Client: What is the starting design, and how does it sit on its target?

The target is the nucleoid-associated protein ThvES_00016890 from Epsilonproteobacteria: MFGKLGDLDLSEFQNAFTEMQKKVKESEAEAEEKLLKAKAGGGMVEATINGKGEFVDISIDESLSDDFDSLKILLIAVVNDALKMAKEEQKKSAMNIVSNSLGGMR

The starting minibinder is: SPPPRELTEEERRQLIGFARMVLKLLTGAGGEPPSEAVKESAVRVFRRMGERFPDLAEDVDRVVEQIEKAN

Modelled complex:
Amino acid sequence: MFGKLGDLDLSEFQNAFTEMQKKVKESEAEAEEKLLKAKAGGGMVEATINGKGEFVDISIDESLSDDFDSLKILLIAVVNDALKMAKEEQKKSAMNIVSNSLGGMR
Amino acid sequence: SPPPRELTEEERRQLIGFARMVLKLLTGAGGEPPSEAVKESAVRVFRRMGERFPDLAEDVDRVVEQIEKAN
């Protein structure tokens, strides 16, 4: 029997914080390996971005090699879409961390 | 229920840090806003923290207010 039963509430908060810090660190370490692909022009331009928001590849159909105006339009579209995907993935990860870390607390 | 007690300075920093980390995760740029269920869970946890540890009440109230405003 402990003489200070009030310390159970403190331990609960301290444990949740420690676990959350661990999950954040794990999520950051895993983000680079999470790949997301955006497509524009029916797939004529594709971009691959990782969970950290870094582009790792862009694929351009050869039919665009002589059409700079179309290429510019499709590049802008695919870059904007890829950035949105990365932001959505980061937010989803953050919400999962909060939900899981707090979900068992009374 | 156990009575309130005073926190050490290190314990105080840990618990305020916890509340601020949750706020940072909920209010990060981009993506969908946090669901009302996630916000309500966080608010409930931190209001309990402030009730249990009155030394934190003012800091907790500020964090909770910002969580409730999160879009």
């Amino acid at each position: 029997m402990f003489g200070k039963l009030g310390d159970l509430d403190l331990s609960e908060f301290q444990n949740a914080f420690t676990e959350m810090q661990k999950k954040v660190k794990e999520s950051e370490a895993e983000a680079e390996e999470k790949l997301l692909k955006a497509k524009a022009g029916g797939g004529m331009v594709e971009a691959t971005i990782n969970g950290k928001g870094e582009f790792v590849d862009i694929s351009i159909d050869e039919s665009l090699s002589d059409d700079f105006d179309s290429l510019k339009i499709l590049l802008i579209a695919v870059v904007n879409d890829a950035l949105k995907m990365a932001k959505e993935e980061q937010k989803k990860s953050a919400m999962n961390i909060v939900s899981n870390s707090l979900g068992g607390m009374r | 229920s156990p009575p309130p007690r005073e926190l050490t300075e290190e314990e105080r920093r840990q618990l305020i840090g916890f509340a601020r980390m949750v706020l940072k995760l909920l209010t990060g740029a981009g993506g969908e806003p946090p669901s009302e269920a996630v916000k309500e869970s966080a608010v409930r946890v931190f209001r309990r923290m402030g009730e249990r540890f009155p030394d934190l009440a003012e800091d907790v109230d500020r964090v909770v207010e910002q969580i409730e405003k999160a879009n």

Consultant: Every structure and outcome here is a computed prediction, unconfirmed by experiment. The binder's first helix lays Leu15, Phe18, Met21, Val22, Leu25 and Leu26 across a hydrophobic target surface that includes Phe13, Phe17, Met20, Val98 and Leu102. Its second helix adds nonpolar contacts and salt bridges.

Client: The first trial gives the binder phenylalanine in place of Ala29, methionine in place of Glu32 and alanine in place of Arg48. What happens?

Consultant: The modelled interaction gets stronger, and this becomes the baseline. Ala29 has no stable contact, whereas phenylalanine lies against target Lys87, Gln90, Lys91 and Ala94. Methionine removes a negative charge beside target Glu88 and rests along Lys84, Lys87 and Glu88. Alanine gives up Arg48's salt bridge to target Glu12 but touches Leu5. Added packing and less repulsion probably help, though the changes share the credit.

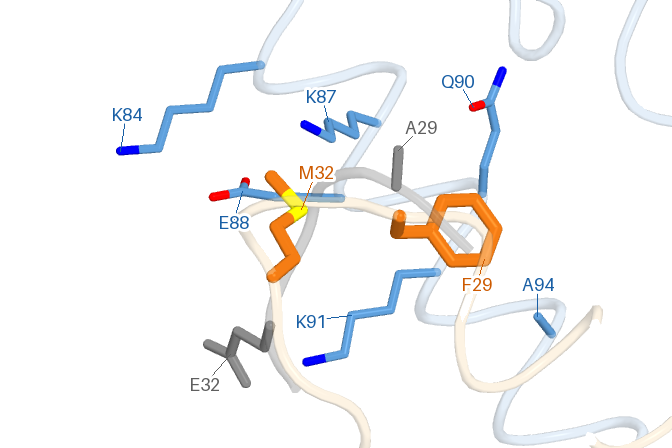
Phe29 and Met32 near target Lys87, Glu88 and Lys91, with old side chains gray, new ones orange and target residues blue. The close-ups each come from a single predicted structure, whose polar contacts are dashed; the discussion ignores those that don't recur across predictions.

Client: What about asparagine in place of Leu15, tyrosine in place of Pro34 and methionine in place of Val38?

Consultant: The modelled interaction gets much weaker, with no reliable placement of the binder. In the baseline, Leu15 covers target Leu10 and Phe13, while Pro34 and Val38 meet target Met95. A polar amide may suit the first patch poorly, and larger residues may crowd the second.

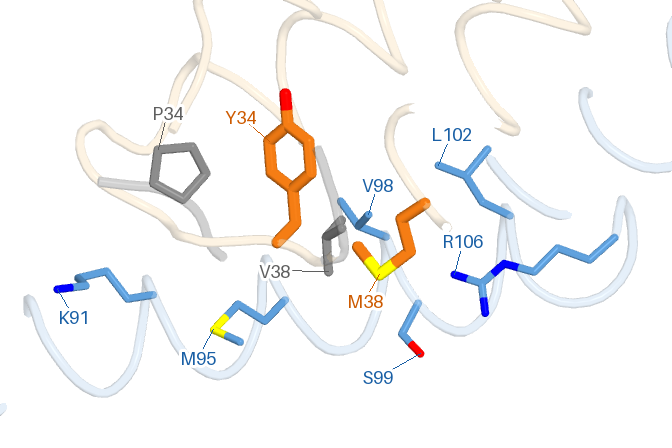
Methionine in place of Val38 and tyrosine in place of Pro34, near target Met95 and Val98.

Client: And phenylalanine in place of Leu7, lysine in place of Glu11 and histidine in place of Ser41?

Consultant: They leave the modelled interaction far weaker and its geometry uncertain. Leu7 and Glu11 originally touch target Leu10, and Ser41 grazes target Leu102. Those few contacts don't explain the loss.

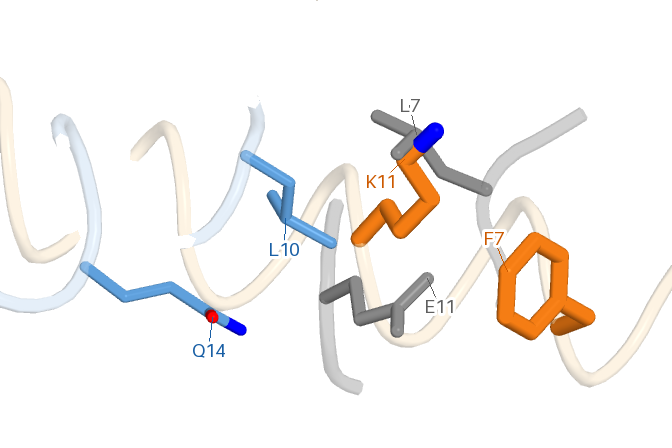
Lysine in place of Glu11 and phenylalanine in place of Leu7, overlaid on the baseline pose near target Leu10.

Client: Suppose we put leucine in place of Gly17, isoleucine in place of Phe18 and tyrosine in place of Arg44?

Consultant: The modelled interaction weakens sharply, and no dependable arrangement emerges. Gly17 and Arg44 only brush the target, but Phe18 spans its Ala16, Phe17, Met20 and Met105. Isoleucine may be unable to fill that space.

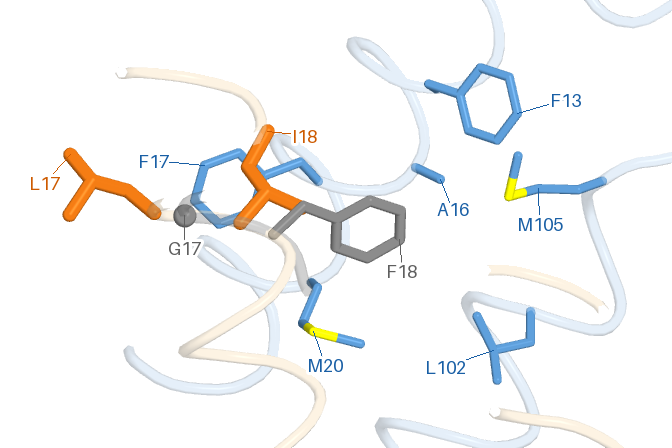
Isoleucine in place of Phe18 and leucine in place of Gly17, overlaid on the baseline pose near target Phe17 and Met20.

Client: How about leucine in place of Met21, glutamate in place of Ser41 and glutamate in place of Arg44?

Consultant: The modelled interaction gets stronger, so the baseline takes on all three changes. Leucine keeps methionine's contacts with target Phe17 and Met20, losing Gln21. Where serine and arginine hardly reach the target, both glutamates form salt bridges with its Arg106. Glu41 also meets target Leu102 and hydrogen-bonds to the Gly103 backbone, while Glu44 rests on target Leu5. Charge pairing is a plausible cause, though it isn't isolated.

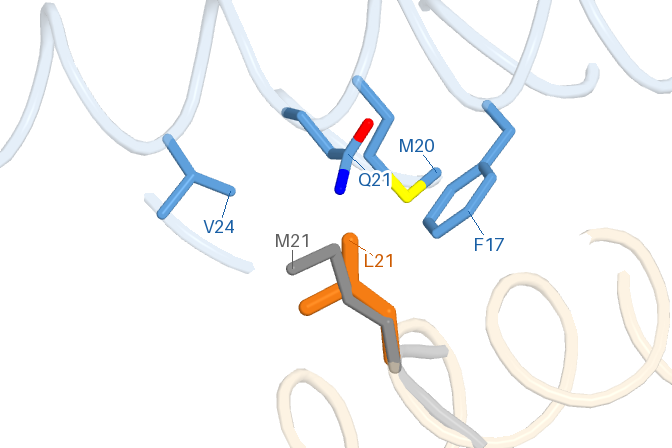
Leucine in place of Met21, near target Phe17, Met20 and Gln21.

Client: What comes of leucine in place of Pro2, alanine in place of Gly50 and serine in place of Asp55?

Consultant: The modelled interaction is essentially unchanged, and the baseline stays. Leucine reaches target Asp7, Leu8 and Asp9, where proline has no lasting contact, but that mostly acidic loop may offer it little. Positions 50 and 55 stay clear of the target.

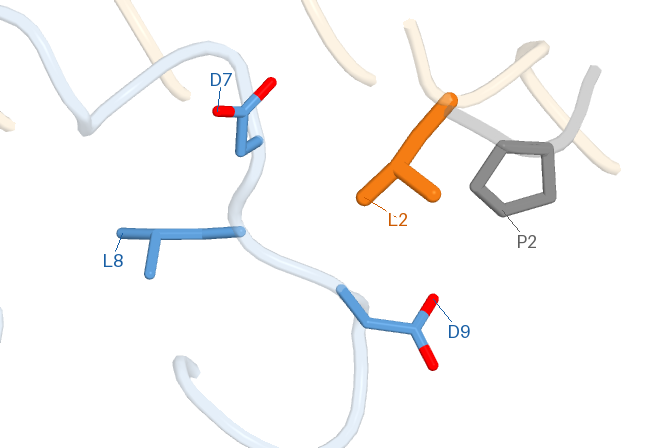
Leucine in place of Pro2, beside target Asp7, Leu8 and Asp9.

Client: And tyrosine in place of Phe18, leucine in place of Val22 and tryptophan in place of Leu26?

Consultant: Here the modelled interaction is much weaker, with no trustworthy pose. Phe18 sits among nonpolar target residues, Val22 meets target Met20 and Val98, and Leu26 meets target Met95 and Val98. Every replacement is larger, and tyrosine adds a hydroxyl, so crowding or an unpaired polar group could be responsible.

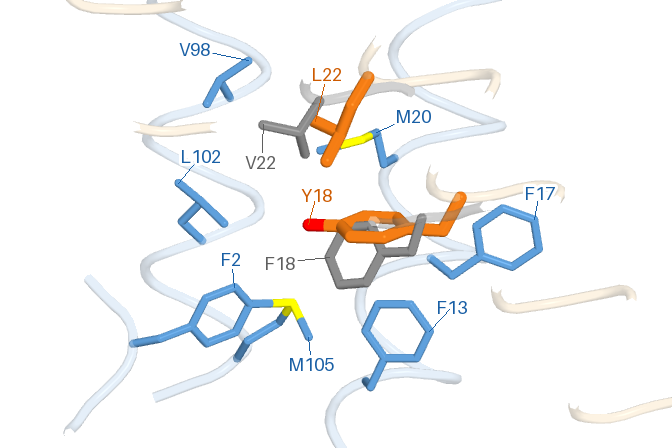
Tyrosine in place of Phe18 and leucine in place of Val22, near target Phe17, Met20 and Val98.

Client: What about phenylalanine in place of Leu7, phenylalanine in place of Gly30 and tryptophan in place of Glu41?

Consultant: The modelled interaction becomes far weaker, and the binder's position is unresolved. Tryptophan cannot reproduce Glu41's salt bridge to target Arg106. Gly30, which skims target Lys87, may also give its loop useful flexibility. Phenylalanine at position 7, by target Leu10, appears in two setbacks but never alone.

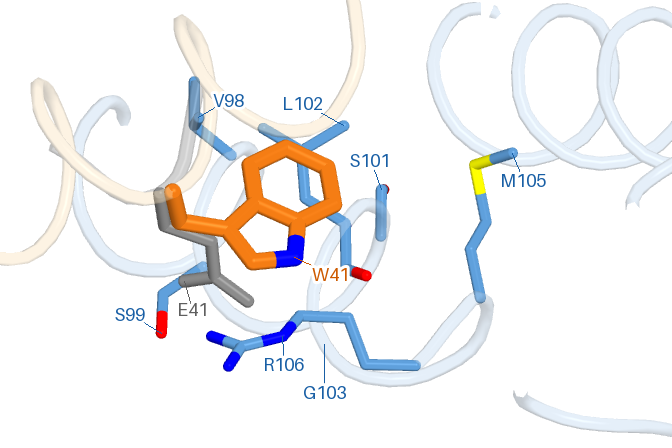
Tryptophan in place of Glu41, overlaid on the baseline pose near target Leu102 and Arg106.

Client: How do valine in place of Leu21, alanine in place of Met32 and tryptophan in place of Ser35 fare?

Consultant: The modelled interaction gets much weaker. Valine keeps target Met20 but loses Phe17, and alanine loses methionine's contacts with target Lys84, Lys87 and Glu88. Tryptophan covers target Lys91 and Met95, far more than serine does, yet binder Pro33 loses its backbone hydrogen bond to that lysine. The added surface apparently cannot offset the losses.

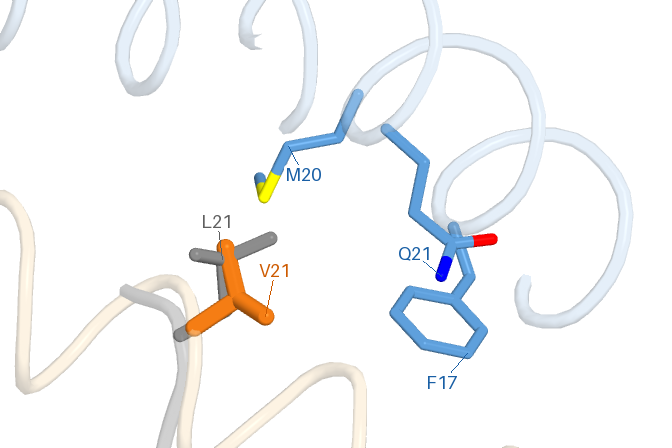
Valine in place of Leu21, near target Phe17 and Met20.

Client: Suppose it's leucine in place of Glu11, phenylalanine in place of Leu15 and leucine in place of Phe29?

Consultant: The modelled interaction weakens greatly, leaving no credible pose. Glu11 and Leu15 normally meet target Leu10, and Phe29 stretches from target Lys87 to Ala94. All the replacements are hydrophobic, so shape may matter as much as greasiness.

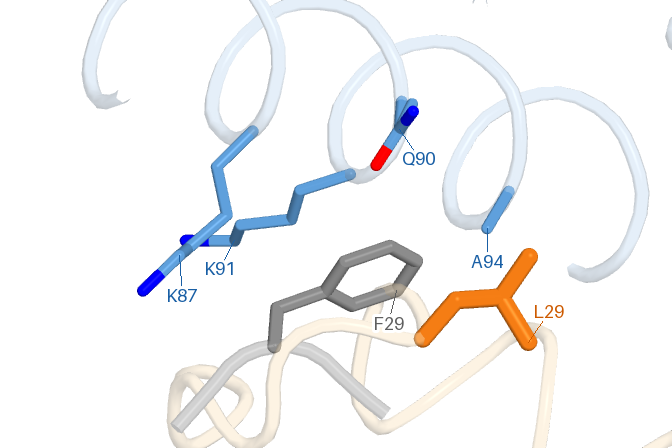
Leucine in place of Phe29, overlaid on the baseline pose near target Lys87, Gln90, Lys91 and Ala94.

Client: And isoleucine in place of Leu21, alanine in place of Gly30 and aspartate in place of Glu44?

Consultant: The result is a much weaker modelled interaction and an uncertain placement. Isoleucine, like valine, branches near the backbone and may fit target Phe17 and Met20 poorly. Aspartate keeps the charge but may fall short of target Arg106, and alanine could constrain the loop.

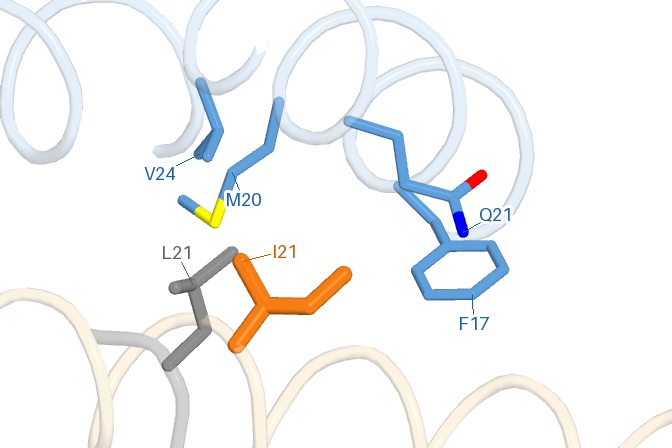
Isoleucine in place of Leu21, near target Phe17 and Met20.

Client: What happens with aspartate in place of Pro34, lysine in place of Glu41 and arginine in place of Glu44?

Consultant: The modelled interaction gets weaker. Aspartate loses proline's contact with target Met95. Lysine hydrogen-bonds to the backbone of target Leu102 and Met105, while arginine just grazes target Leu5. Both salt bridges to target Arg106 vanish, and positive charges there probably suit it less well.

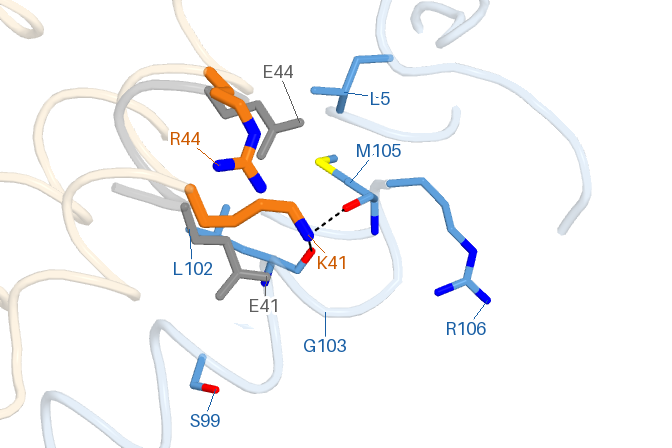
Lysine in place of Glu41 and arginine in place of Glu44, near target Leu102, Met105 and Arg106.

Client: How about glycine in place of Glu11, alanine in place of Gly30 and aspartate in place of Glu44?

Consultant: The modelled interaction is far weaker, without a settled pose. Glycine removes the side chain touching target Leu10 and may loosen the helix. The other two changes also occur together in an earlier setback, which casts suspicion on the pair without separating them.

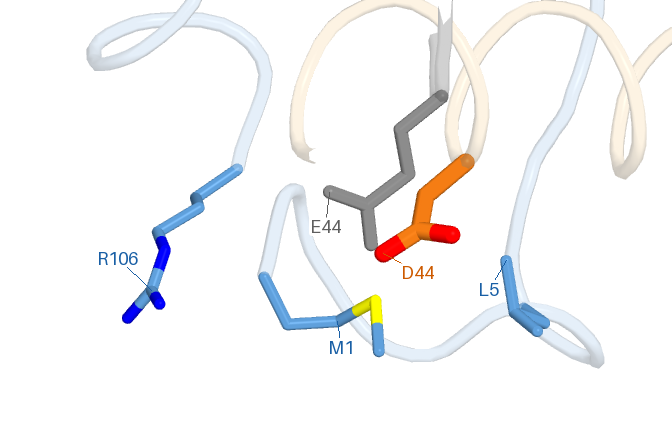
Aspartate in place of Glu44, near target Leu5 and Arg106.

Client: And histidine in place of Phe18, isoleucine in place of Leu26 and lysine in place of Ala42?

Consultant: The modelled interaction gets much weaker, and the binder cannot be placed reliably. Histidine brings polarity into Phe18's hydrophobic surroundings, isoleucine reshapes the contact with target Met95 and Val98, and lysine puts a charge where alanine skims target Leu102. Any could contribute.

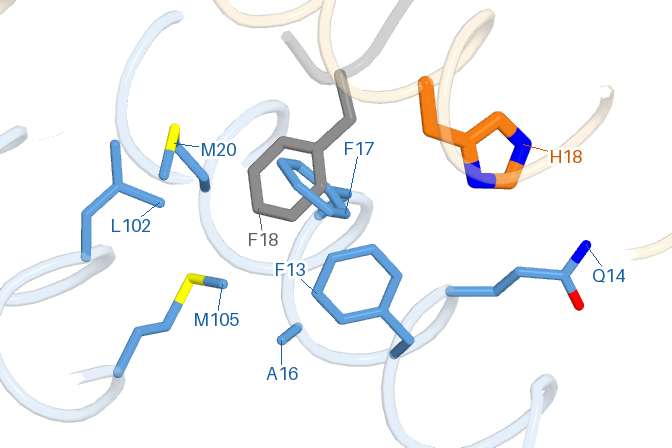
Histidine in place of Phe18, near target Phe13, Phe17 and Met20.

Client: What about isoleucine in place of Val22, glutamine in place of Val38 and isoleucine in place of Phe53?

Consultant: A large weakening of the modelled interaction follows, with the pose in doubt. Both valines meet target Val98, where extra bulk or polarity may fit badly. Isoleucine also removes the ring with which Phe53 covers target Leu10 and Phe13.

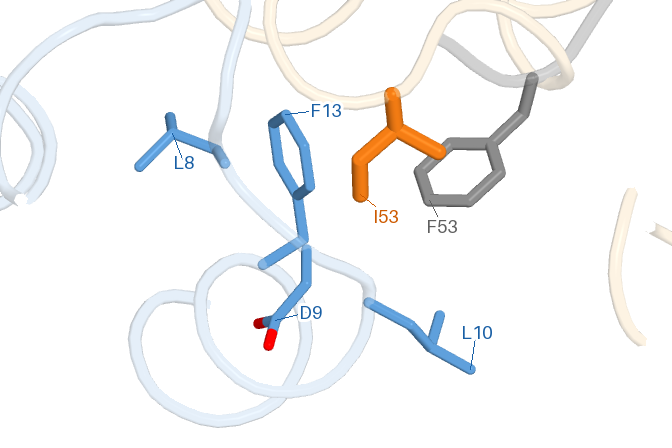
Isoleucine in place of Phe53, overlaid on the baseline pose near target Leu10 and Phe13.

Client: And leucine in place of Phe29, valine in place of Glu44 and leucine in place of Val45?

Consultant: The modelled interaction gets weaker. Of phenylalanine's target contacts, Leu29 retains only Gln90. Valine cannot form the salt bridge to target Arg106, and Leu45 keeps target Met105 but trades Leu102 for Phe13. Lost coverage and charge pairing probably both count.

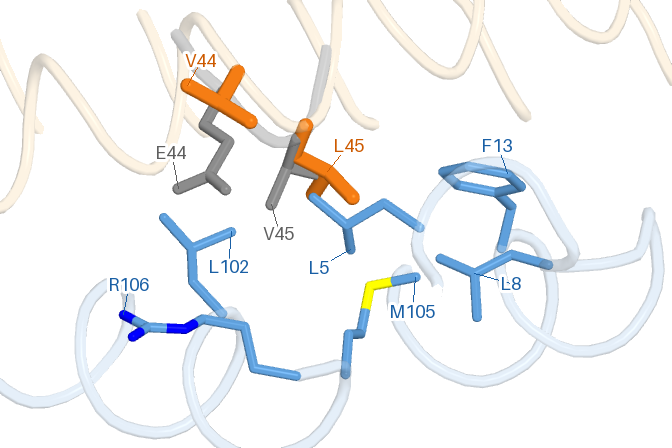
Leucine in place of Val45 and valine in place of Glu44, near target Phe13, Met105 and Arg106.

Client: Which design is best overall?

Consultant: The one carrying Leu21, Phe29, Met32, Glu41, Glu44 and Ala48. Its modelled interaction is far stronger than the starting design's, and its interface is confidently predicted.

Its sequence is: SPPPRELTEEERRQLIGFARLVLKLLTGFGGMPPSEAVKEEAVEVFRAMGERFPDLAEDVDRVVEQIEKAN

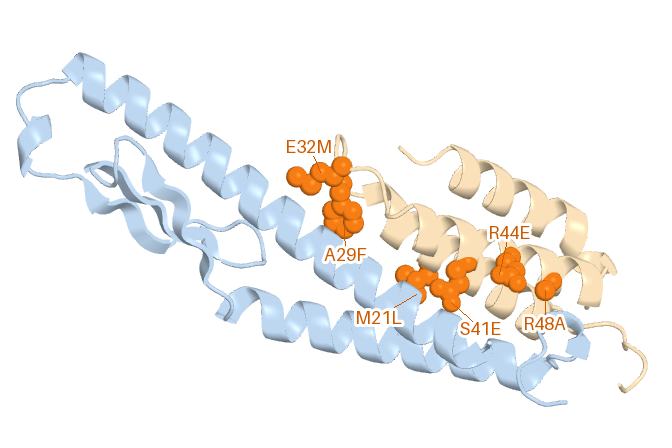
The final complex, with the target pale blue, the binder pale orange and side chains that differ from the start as orange spheres.

Client: So what does this target want from a binder?

Consultant: The predictions favor closely fitted nonpolar side chains on its hydrophobic surface: binder Phe18 at the center, with Leu15, Leu21, Val22, Leu25, Leu26, Val38, Val45 and Phe53 around it. They favor an aromatic ring at 29 and a long, uncharged side chain at 32 along the target helix bearing Lys87, plus glutamates at 41 and 44 facing target Arg106.

Because changes come in groups, the cautions are provisional. The predictions argue against polarity or extra bulk in the central patch, replacing Phe18 or Gly30, shrinking Phe29, valine or isoleucine at 21, and shortening, neutralizing or reversing the acidic side chains beside target Arg106.